The target was an SMI1/KNR4 family protein from Halomonas.

Target sequence: MNLIDGETTEKIAISDLREQPNTTFTVYDPYQGRDVEMQGIPFREFLVEHFGSVPPQLHFTAWDDYEVTLGGWDNPVWYLVTVEDGEPLTLRSRGPVRLVEREYSGRDTENLREFNDWIWMIRSIEAQW

Starting binder sequence: NEEEEEIKEEGFEILKEGAEKYKNDPDKFLAFLEEYKDHSVVERFASGYKKPKNREFFVEDLEEALQ

Backbone model:
């Protein structure tokens, strides 16, 4: 996975994300229609570590042509998830990395459009200052 | 459906083989992708390689993502 800040690109190996201390949590995944046990790292702290602060916007590029620019990543509920139900994510399982809220309320789980910020198949994250 | 899953699996195997074979040769990887341009999954998941700014680590990352 690549982190982009201006003209600088930093490569993050997916194995390195899995080898550091991860949080395990269970959350209802509306895309899978069930509770899923997930393992990931806190996204806000990850952004501070690699960008120096939480950028007001991030531009995501997914493996499948999807691109989106979104803000609100200073919320501590966000996790970079690389393992589901004890299995490492791959492109075959909409990984290798996805963004997930550890907990949420006020979303309609029957309306997947409310979960467009649960980005999956992440290839790159670009800071937008 | 099962036909869509078969096409995805075929495309992922094509991409995995191409990434393994050409990971150190950008021009050959581009030629490989052109050979499969009519495969919907190959085109969808490798389109980012056509942009020069996206090529750094792309094939290496794709291989990792398909393990």
């Amino acid at each position: 996975m690549n982190l982009i800040d201006g003209e600088t690109t930093e490569k993050i190996a997916i194995s390195d994300l899995r080898e550091q201390p991860n949080t395990t949590f269970t959350v209802y995944d509306p895309y899978q229609g069930r509770d899923v046990e997930m393992q990931g790292i806190p996204f806000r702290e990850f952004l501070v570590e690699h960008f120096g602060s939480v950028p007001p916007q991030l531009h995501f590029t997914a493996w499948d042509d999807y691109e989106v620019t979104l803000g609100g990543w200073d919320n501590p509920v966000w996790y970079l998830v690389t393992v589901e139900d004890g299995e490492p994510l791959t492109l075959r399982s909409r990984g290798p990395v996805r963004l997930v809220e550890r907990e949420y309320s006020g979303r309609d789980t029957e309306n997947l459009r409310e979960f467009n910020d649960w980005i999956w198949m992440i290839r790159s994250i670009e800071a937008q200052w | 459906n099962e036909e869509e899953e078969e096409i995805k699996e075929e495309g992922f195997e094509i991409l995995k083989e191409g990434a393994e074979k050409y990971k150190n040769d950008p021009d050959k990887f581009l030629a490989f992708l052109e050979e499969y341009k009519d495969h919907s999954v190959v085109e969808r998941f490798a389109s980012g390689y056509k942009k020069p700014k996206n090529r750094e680590f792309f094939v290496e990352d794709l291989e990792e993502a398909l393990q």

All structures and binding effects were predicted by computation, not measured.

## Trial 1

With binder mutations E to D at position 9, F to M at 12, F to W at 45 and Q to L at 67, predicted affinity fell sharply. Binder E9 had paired with target R92, F12 had rested on target L91 and R92, and F45 on target W63, D64, L91 and M121. The variant could not be placed reliably, and no single mutation could be blamed.

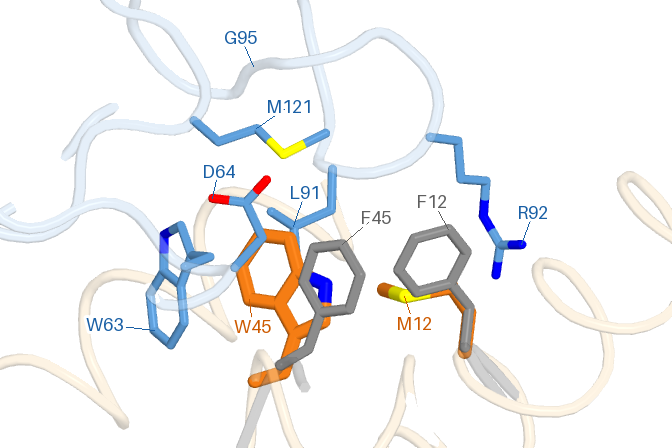
F to W at 45 and F to M at 12, overlaid on the earlier pose, with old side chains gray, new ones orange and target residues, including W63 and L91, blue. Here and below, any dashes link polar atoms that lie close in one sampled model; only those that persist from model to model count as bonds in the text.

## Trial 2

The mutation was R to H at position 44, and predicted binding weakened greatly relative to the running best, still the starting design. In binder helix 3, R44 had lain against target D64 and formed a salt bridge. Histidine, shorter and mostly uncharged, probably suited this acidic spot poorly, though no dependable pose emerged to confirm that.

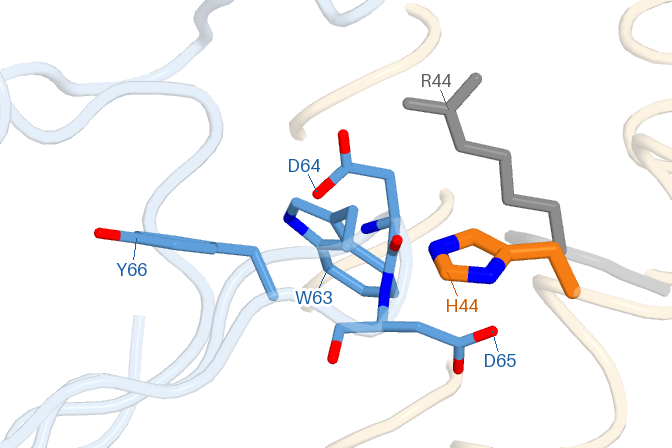
R to H at 44, overlaid on the earlier pose near target D64 and D65.

## Trial 3

Combining V to L at position 41, R to A at 44, G to L at 48 and F to E at 57 was likely a major setback for modelled binding. Alanine could not reproduce binder R44's salt bridge to target D64, which may have contributed. The new contacts were uncertain.

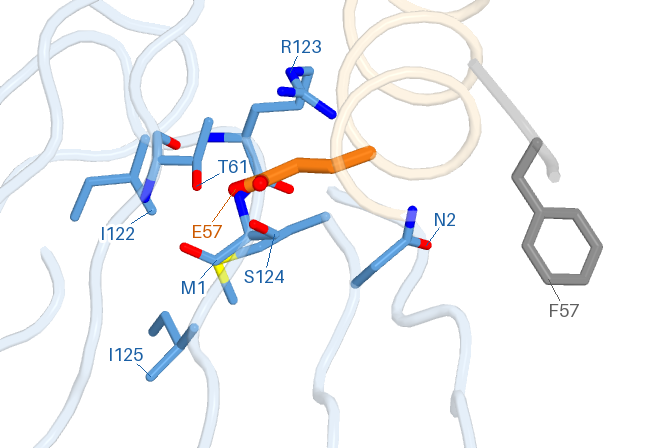
F to E at 57, overlaid on the earlier pose near target N2 and R123.

## Trial 4

As I read it, K to M at position 16, F to L at 45, F to S at 57 and E to D at 64 amounted to a loss for predicted binding. Two binder rings disappeared: F45 from the target's W63 and L91 patch, and F57 from target K11. Reduced packing was a plausible cause, but the binder's placement was unresolved.

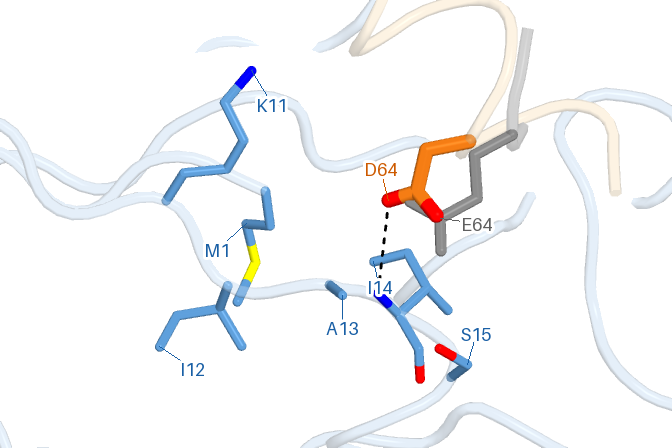
E to D at 64, near target K11 and I14.

## Trial 5

With E to Y at position 9, N to T at 54, F to N at 57 and D to P at 61, computed affinity dropped steeply. The binder gave up acids that had paired with target R92 and K11. Proline, lacking a backbone hydrogen-bond donor, may also have distorted binder helix 4. No trustworthy pose was available to check this.

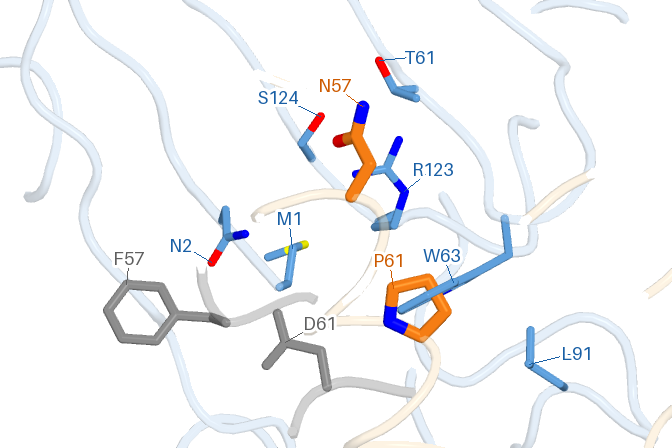
D to P at 61 and F to N at 57, overlaid on the earlier pose near target W63.

## Trial 6

The mutations were E to F at position 9, E to T at 56, F to K at 57 and L to V at 62; predicted binding was far weaker than for the starting design. Binder K57 may have repelled target K11, while V62 offered less bulk for target W63 and F9 no charge for target R92. The bound arrangement remained unclear.

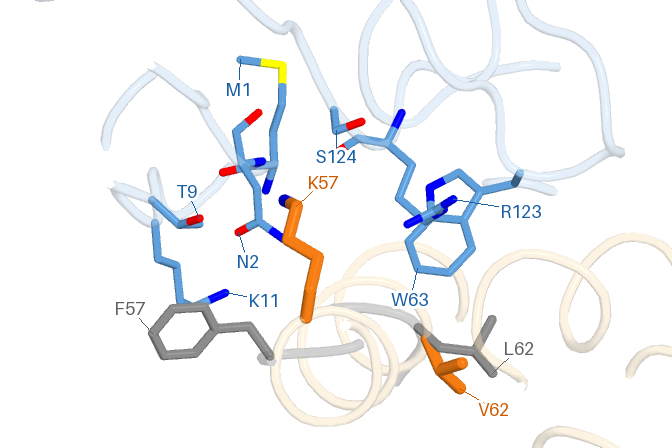
F to K at 57 and L to V at 62, overlaid on the earlier pose near target K11 and W63.

## Trial 7

Together, E to K at position 2, E to D at 13, P to A at 52 and F to E at 57 were a predicted improvement, and became the running best. Binder E57 formed a salt bridge with target K11, where phenylalanine had only packed. Binder D13 kept the bridge to target R92, while binder positions 2 and 52 made no lasting contact.

Elsewhere, binder S47 and K51 settled against target D65, and binder F12 replaced F45 on target M121, though binder E60 and E64 each lost an interaction. The new charge pair was an attractive explanation, but it was not isolated, and it had not rescued trial 3.

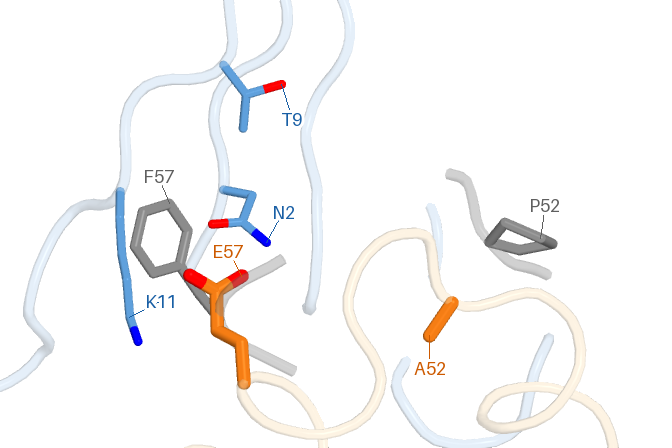
F to E at 57 and P to A at 52, with target N2, T9 and K11.

## Trial 8

In my reading, G to P at position 48, E to K at 57, L to M at 62 and Q to N at 67 were a loss for modelled binding. Binder position 57 traded its salt bridge with target K11 for a hydrogen bond to target N2. Binder M62 stayed on target W63, and binder P48 reached target D64. The lost charge pair or a proline within helix 3 could have been responsible.

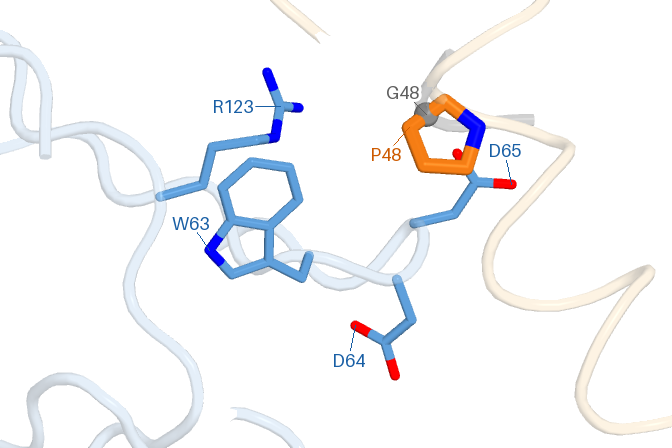
G to P at 48, near target W63, D64 and D65.

## Trial 9

After E to W at position 9, S to Q at 47, K to H at 51 and A to M at 65, expected affinity went far down. Binder A65 had nestled against target W63, L91 and P96, its backbone hydrogen-bonded to that of L91, so methionine may have been too large. Binder S47 and K51 had both held target D65. No convincing complex emerged.

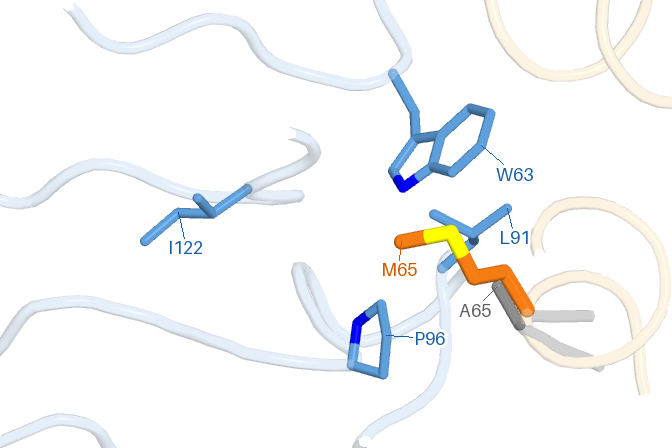
A to M at 65, near target W63, L91 and P96.

## Trial 10

The mutations were N to E at position 1, D to E at 13, S to G at 47 and D to F at 61; computed binding weakened markedly relative to the running best. Binder F61 packed against target W63, L91 and P96 but forfeited the salt bridge to target K11. Binder position 47 lost its hydrogen bond to target D65. Extra nonpolar contact apparently did not repay the polar losses.

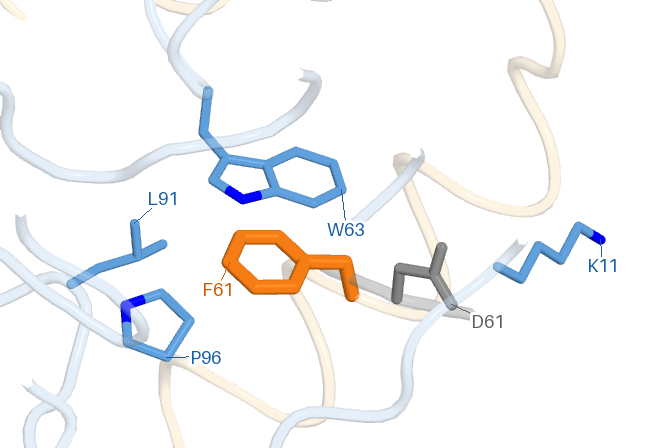
D to F at 61, among target K11, W63, L91 and P96.

## Trial 11

R to K at position 44 was likely a wash for predicted binding, so the running best kept arginine. Binder K44 still lay against target D64, without the salt bridge or the hydrogen bond to its backbone. Taken with histidine in trial 2, this suggested that a long, positive side chain mattered more than those particular bonds.

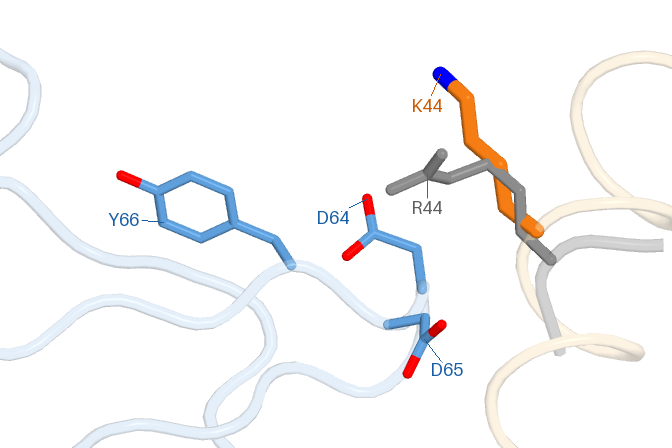
R to K at 44, beside target D64 and D65.

## Trial 12

To my eye, F to L at position 12, R to K at 44, S to G at 47 and G to H at 48 were a heavy loss for predicted binding. Binder H48 gained hydrogen bonds to target R123 and the backbone of target W63 and D64. However, binder L12 did not reach target M121, and binder positions 47 and 51 released target D65. Those losses may have outweighed the gains.

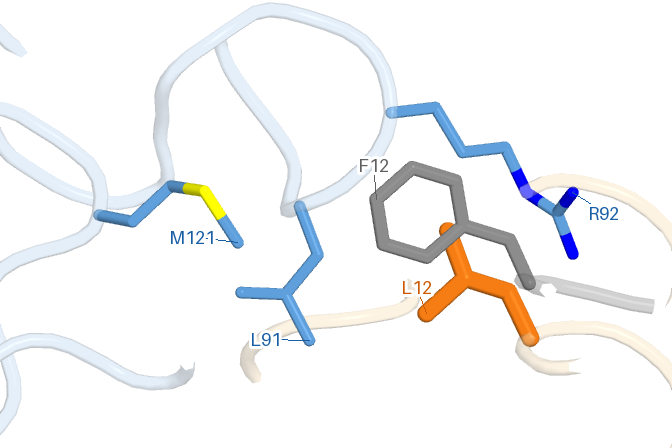
F to L at 12, with target L91, R92 and M121.

## Trial 13

With K to W at position 51, predicted affinity plunged. Binder K51 had leaned on target D65 and formed a salt bridge, whereas tryptophan made no consistent contact. As a lone mutation, this was good evidence that the target's acidic patch favored a flexible, positive partner here.

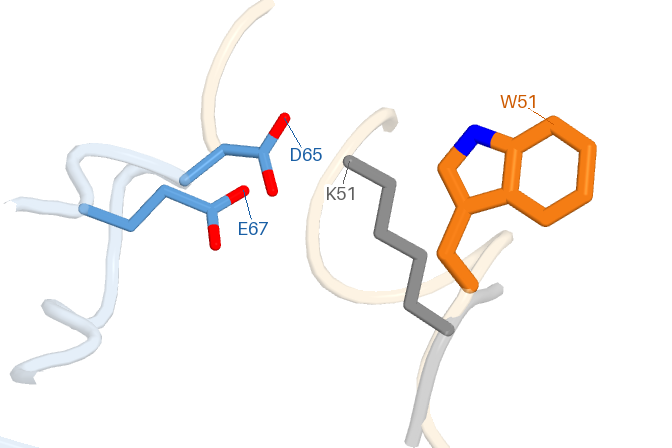
K to W at 51, near target D65 and E67.

## Trial 14

The mutations were E to Y at position 9, E to N at 57, F to W at 58 and L to M at 62; modelled binding fell far below the running best. The binder again lost acids facing target R92 and K11, and a larger ring at 58 may have crowded target W63 and R123. Without a reliable pose, both explanations stayed tentative.

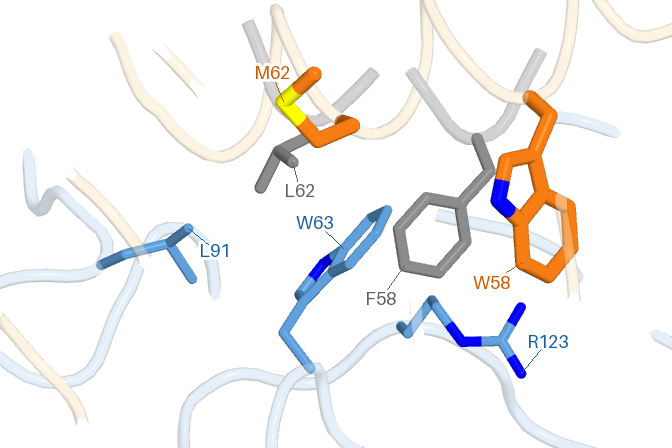
F to W at 58 and L to M at 62, near target W63 and R123.

## Trial 15

G to Q at position 48 was a predicted improvement and was carried into the running best. Glycine, in binder helix 3, had only grazed target D65. Glutamine packed against it and hydrogen-bonded to target D65, E67 and R123. An amide both donates and accepts hydrogen bonds, which probably suited this mix of charges. The gain came despite a few lost contacts, including binder R44's salt bridge to target D64.

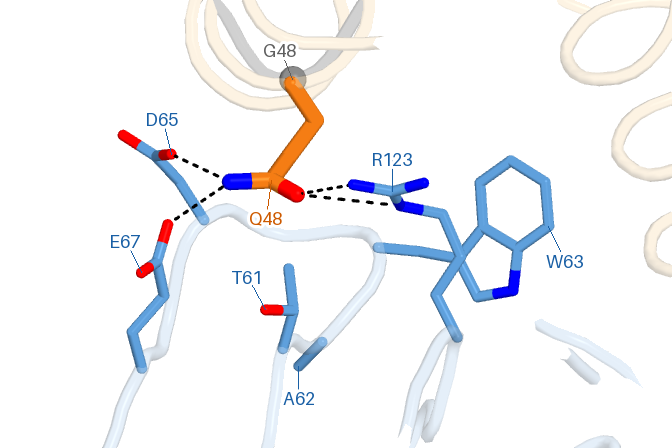
G to Q at 48, with target D65, E67 and R123.

## Trial 16

The way I saw it, F to D at position 12 was a severe loss for computed binding. In binder helix 1, F12 had covered target L91 and R92. Aspartate yielded no credible pose, despite the nearby positive charge. The position appeared to need nonpolar bulk more than another acid.

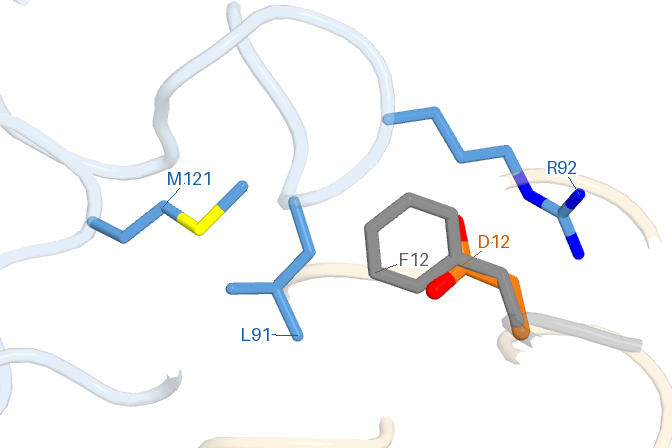
F to D at 12, overlaid on the earlier pose near target L91 and R92.

## Trial 17

After E to W at position 9, F to M at 45, E to L at 64 and L to W at 66, predicted affinity was much lower. Binder E64 had only brushed the target, so suspicion fell on the others: binder E9 had bridged to target R92, and binder F45 and L66 had both touched target L91. The new contacts could not be established.

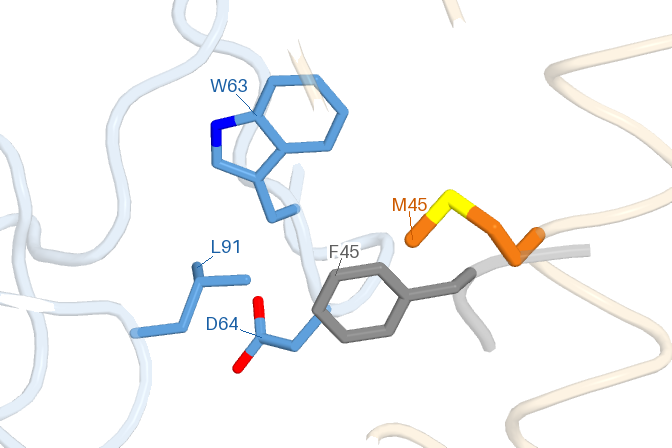
F to M at 45, near target W63, D64 and L91.

## Trial 18

The mutations were R to H at position 44, F to A at 45, Q to Y at 48 and F to Q at 58; expected binding weakened drastically relative to the running best. The binder lost both rings that had met target W63, along with Q48's amide. No settled pose emerged, and histidine at 44 had already been costly alone.

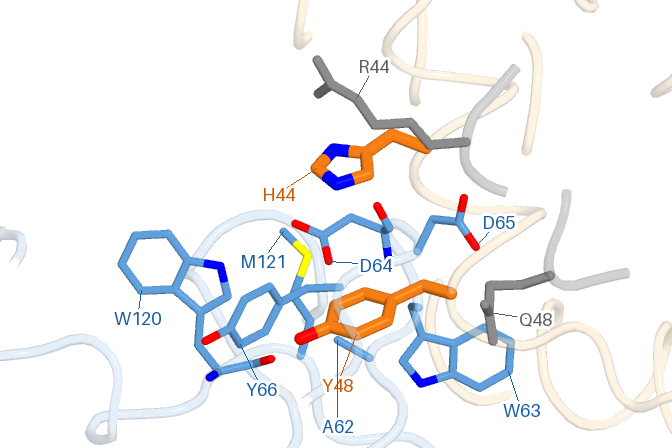
R to H at 44 and Q to Y at 48, overlaid on the earlier pose near target W63, D64 and D65.

## Trial 19

Together, E to K at position 6, K to D at 16, E to R at 43 and E to L at 64 were a predicted improvement, and became the running best. Binder position 16 still only skimmed target R92, and the other new side chains made no persistent contact. Binder F12 regained target M121 and binder S47 repacked on target D65, although binder K8 approached the like-charged target R94. The mutated residues' own contacts did not explain the gain.

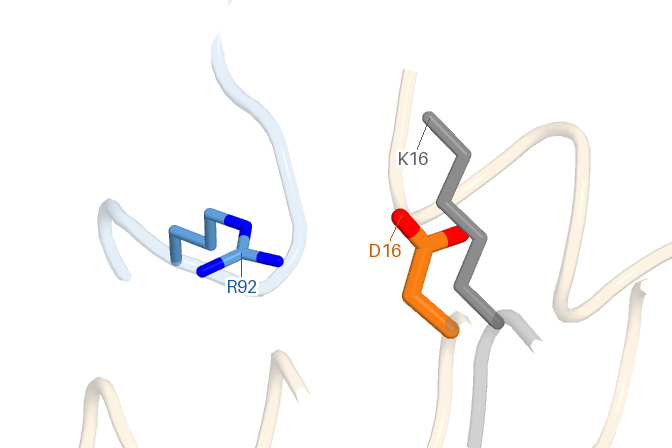
K to D at 16, near target R92.

## What the predictions favored

The best design overall combined the mutations of trials 7, 15 and 19. It had a confidently modelled interface and was predicted to bind far better than the start.

Final binder sequence: NKEEEKIKEEGFDILDEGAEKYKNDPDKFLAFLEEYKDHSVVRRFASQYKKAKNREEFVEDLELALQ

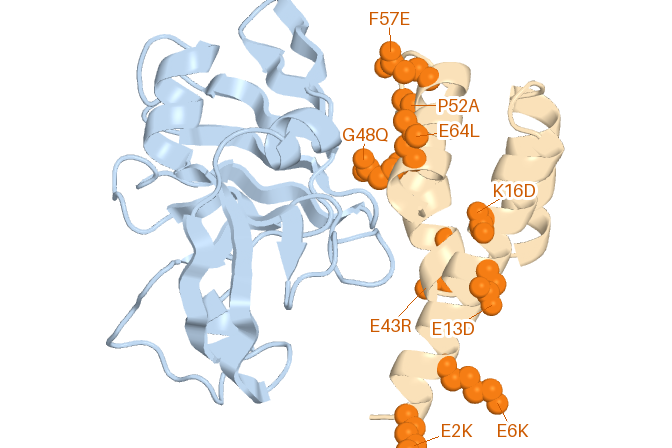
The final complex, with the target pale blue, the binder pale orange and side chains differing from the start as orange spheres.

The predictions favored nonpolar cover for the target's W63, L91, P96 and M121. The binder supplied it through aromatic rings at 12, 45 and 58, leucines at 62 and 66, and a small alanine at 65 whose backbone bonded to target L91. Of these positions, only 12 was tested alone.

Around that core, they favored complementary charges: binder acids at 9 and 13 for target R92, acids at 57 and 61 for target K11, and long, positive side chains at 44 and 51 for target D64, D65 and E67. Binder S47 hydrogen-bonded to target D65, and binder Q48, the only gain traced to one mutation, linked target D65, E67 and R123.

The clearest things to avoid in the binder were aspartate at 12, histidine at 44 and tryptophan at 51. More tentatively, since these came in combination, the predictions disfavored prolines in the interface helices, glycine at 47, replacing the core rings and removing the acids that faced target K11 and R92.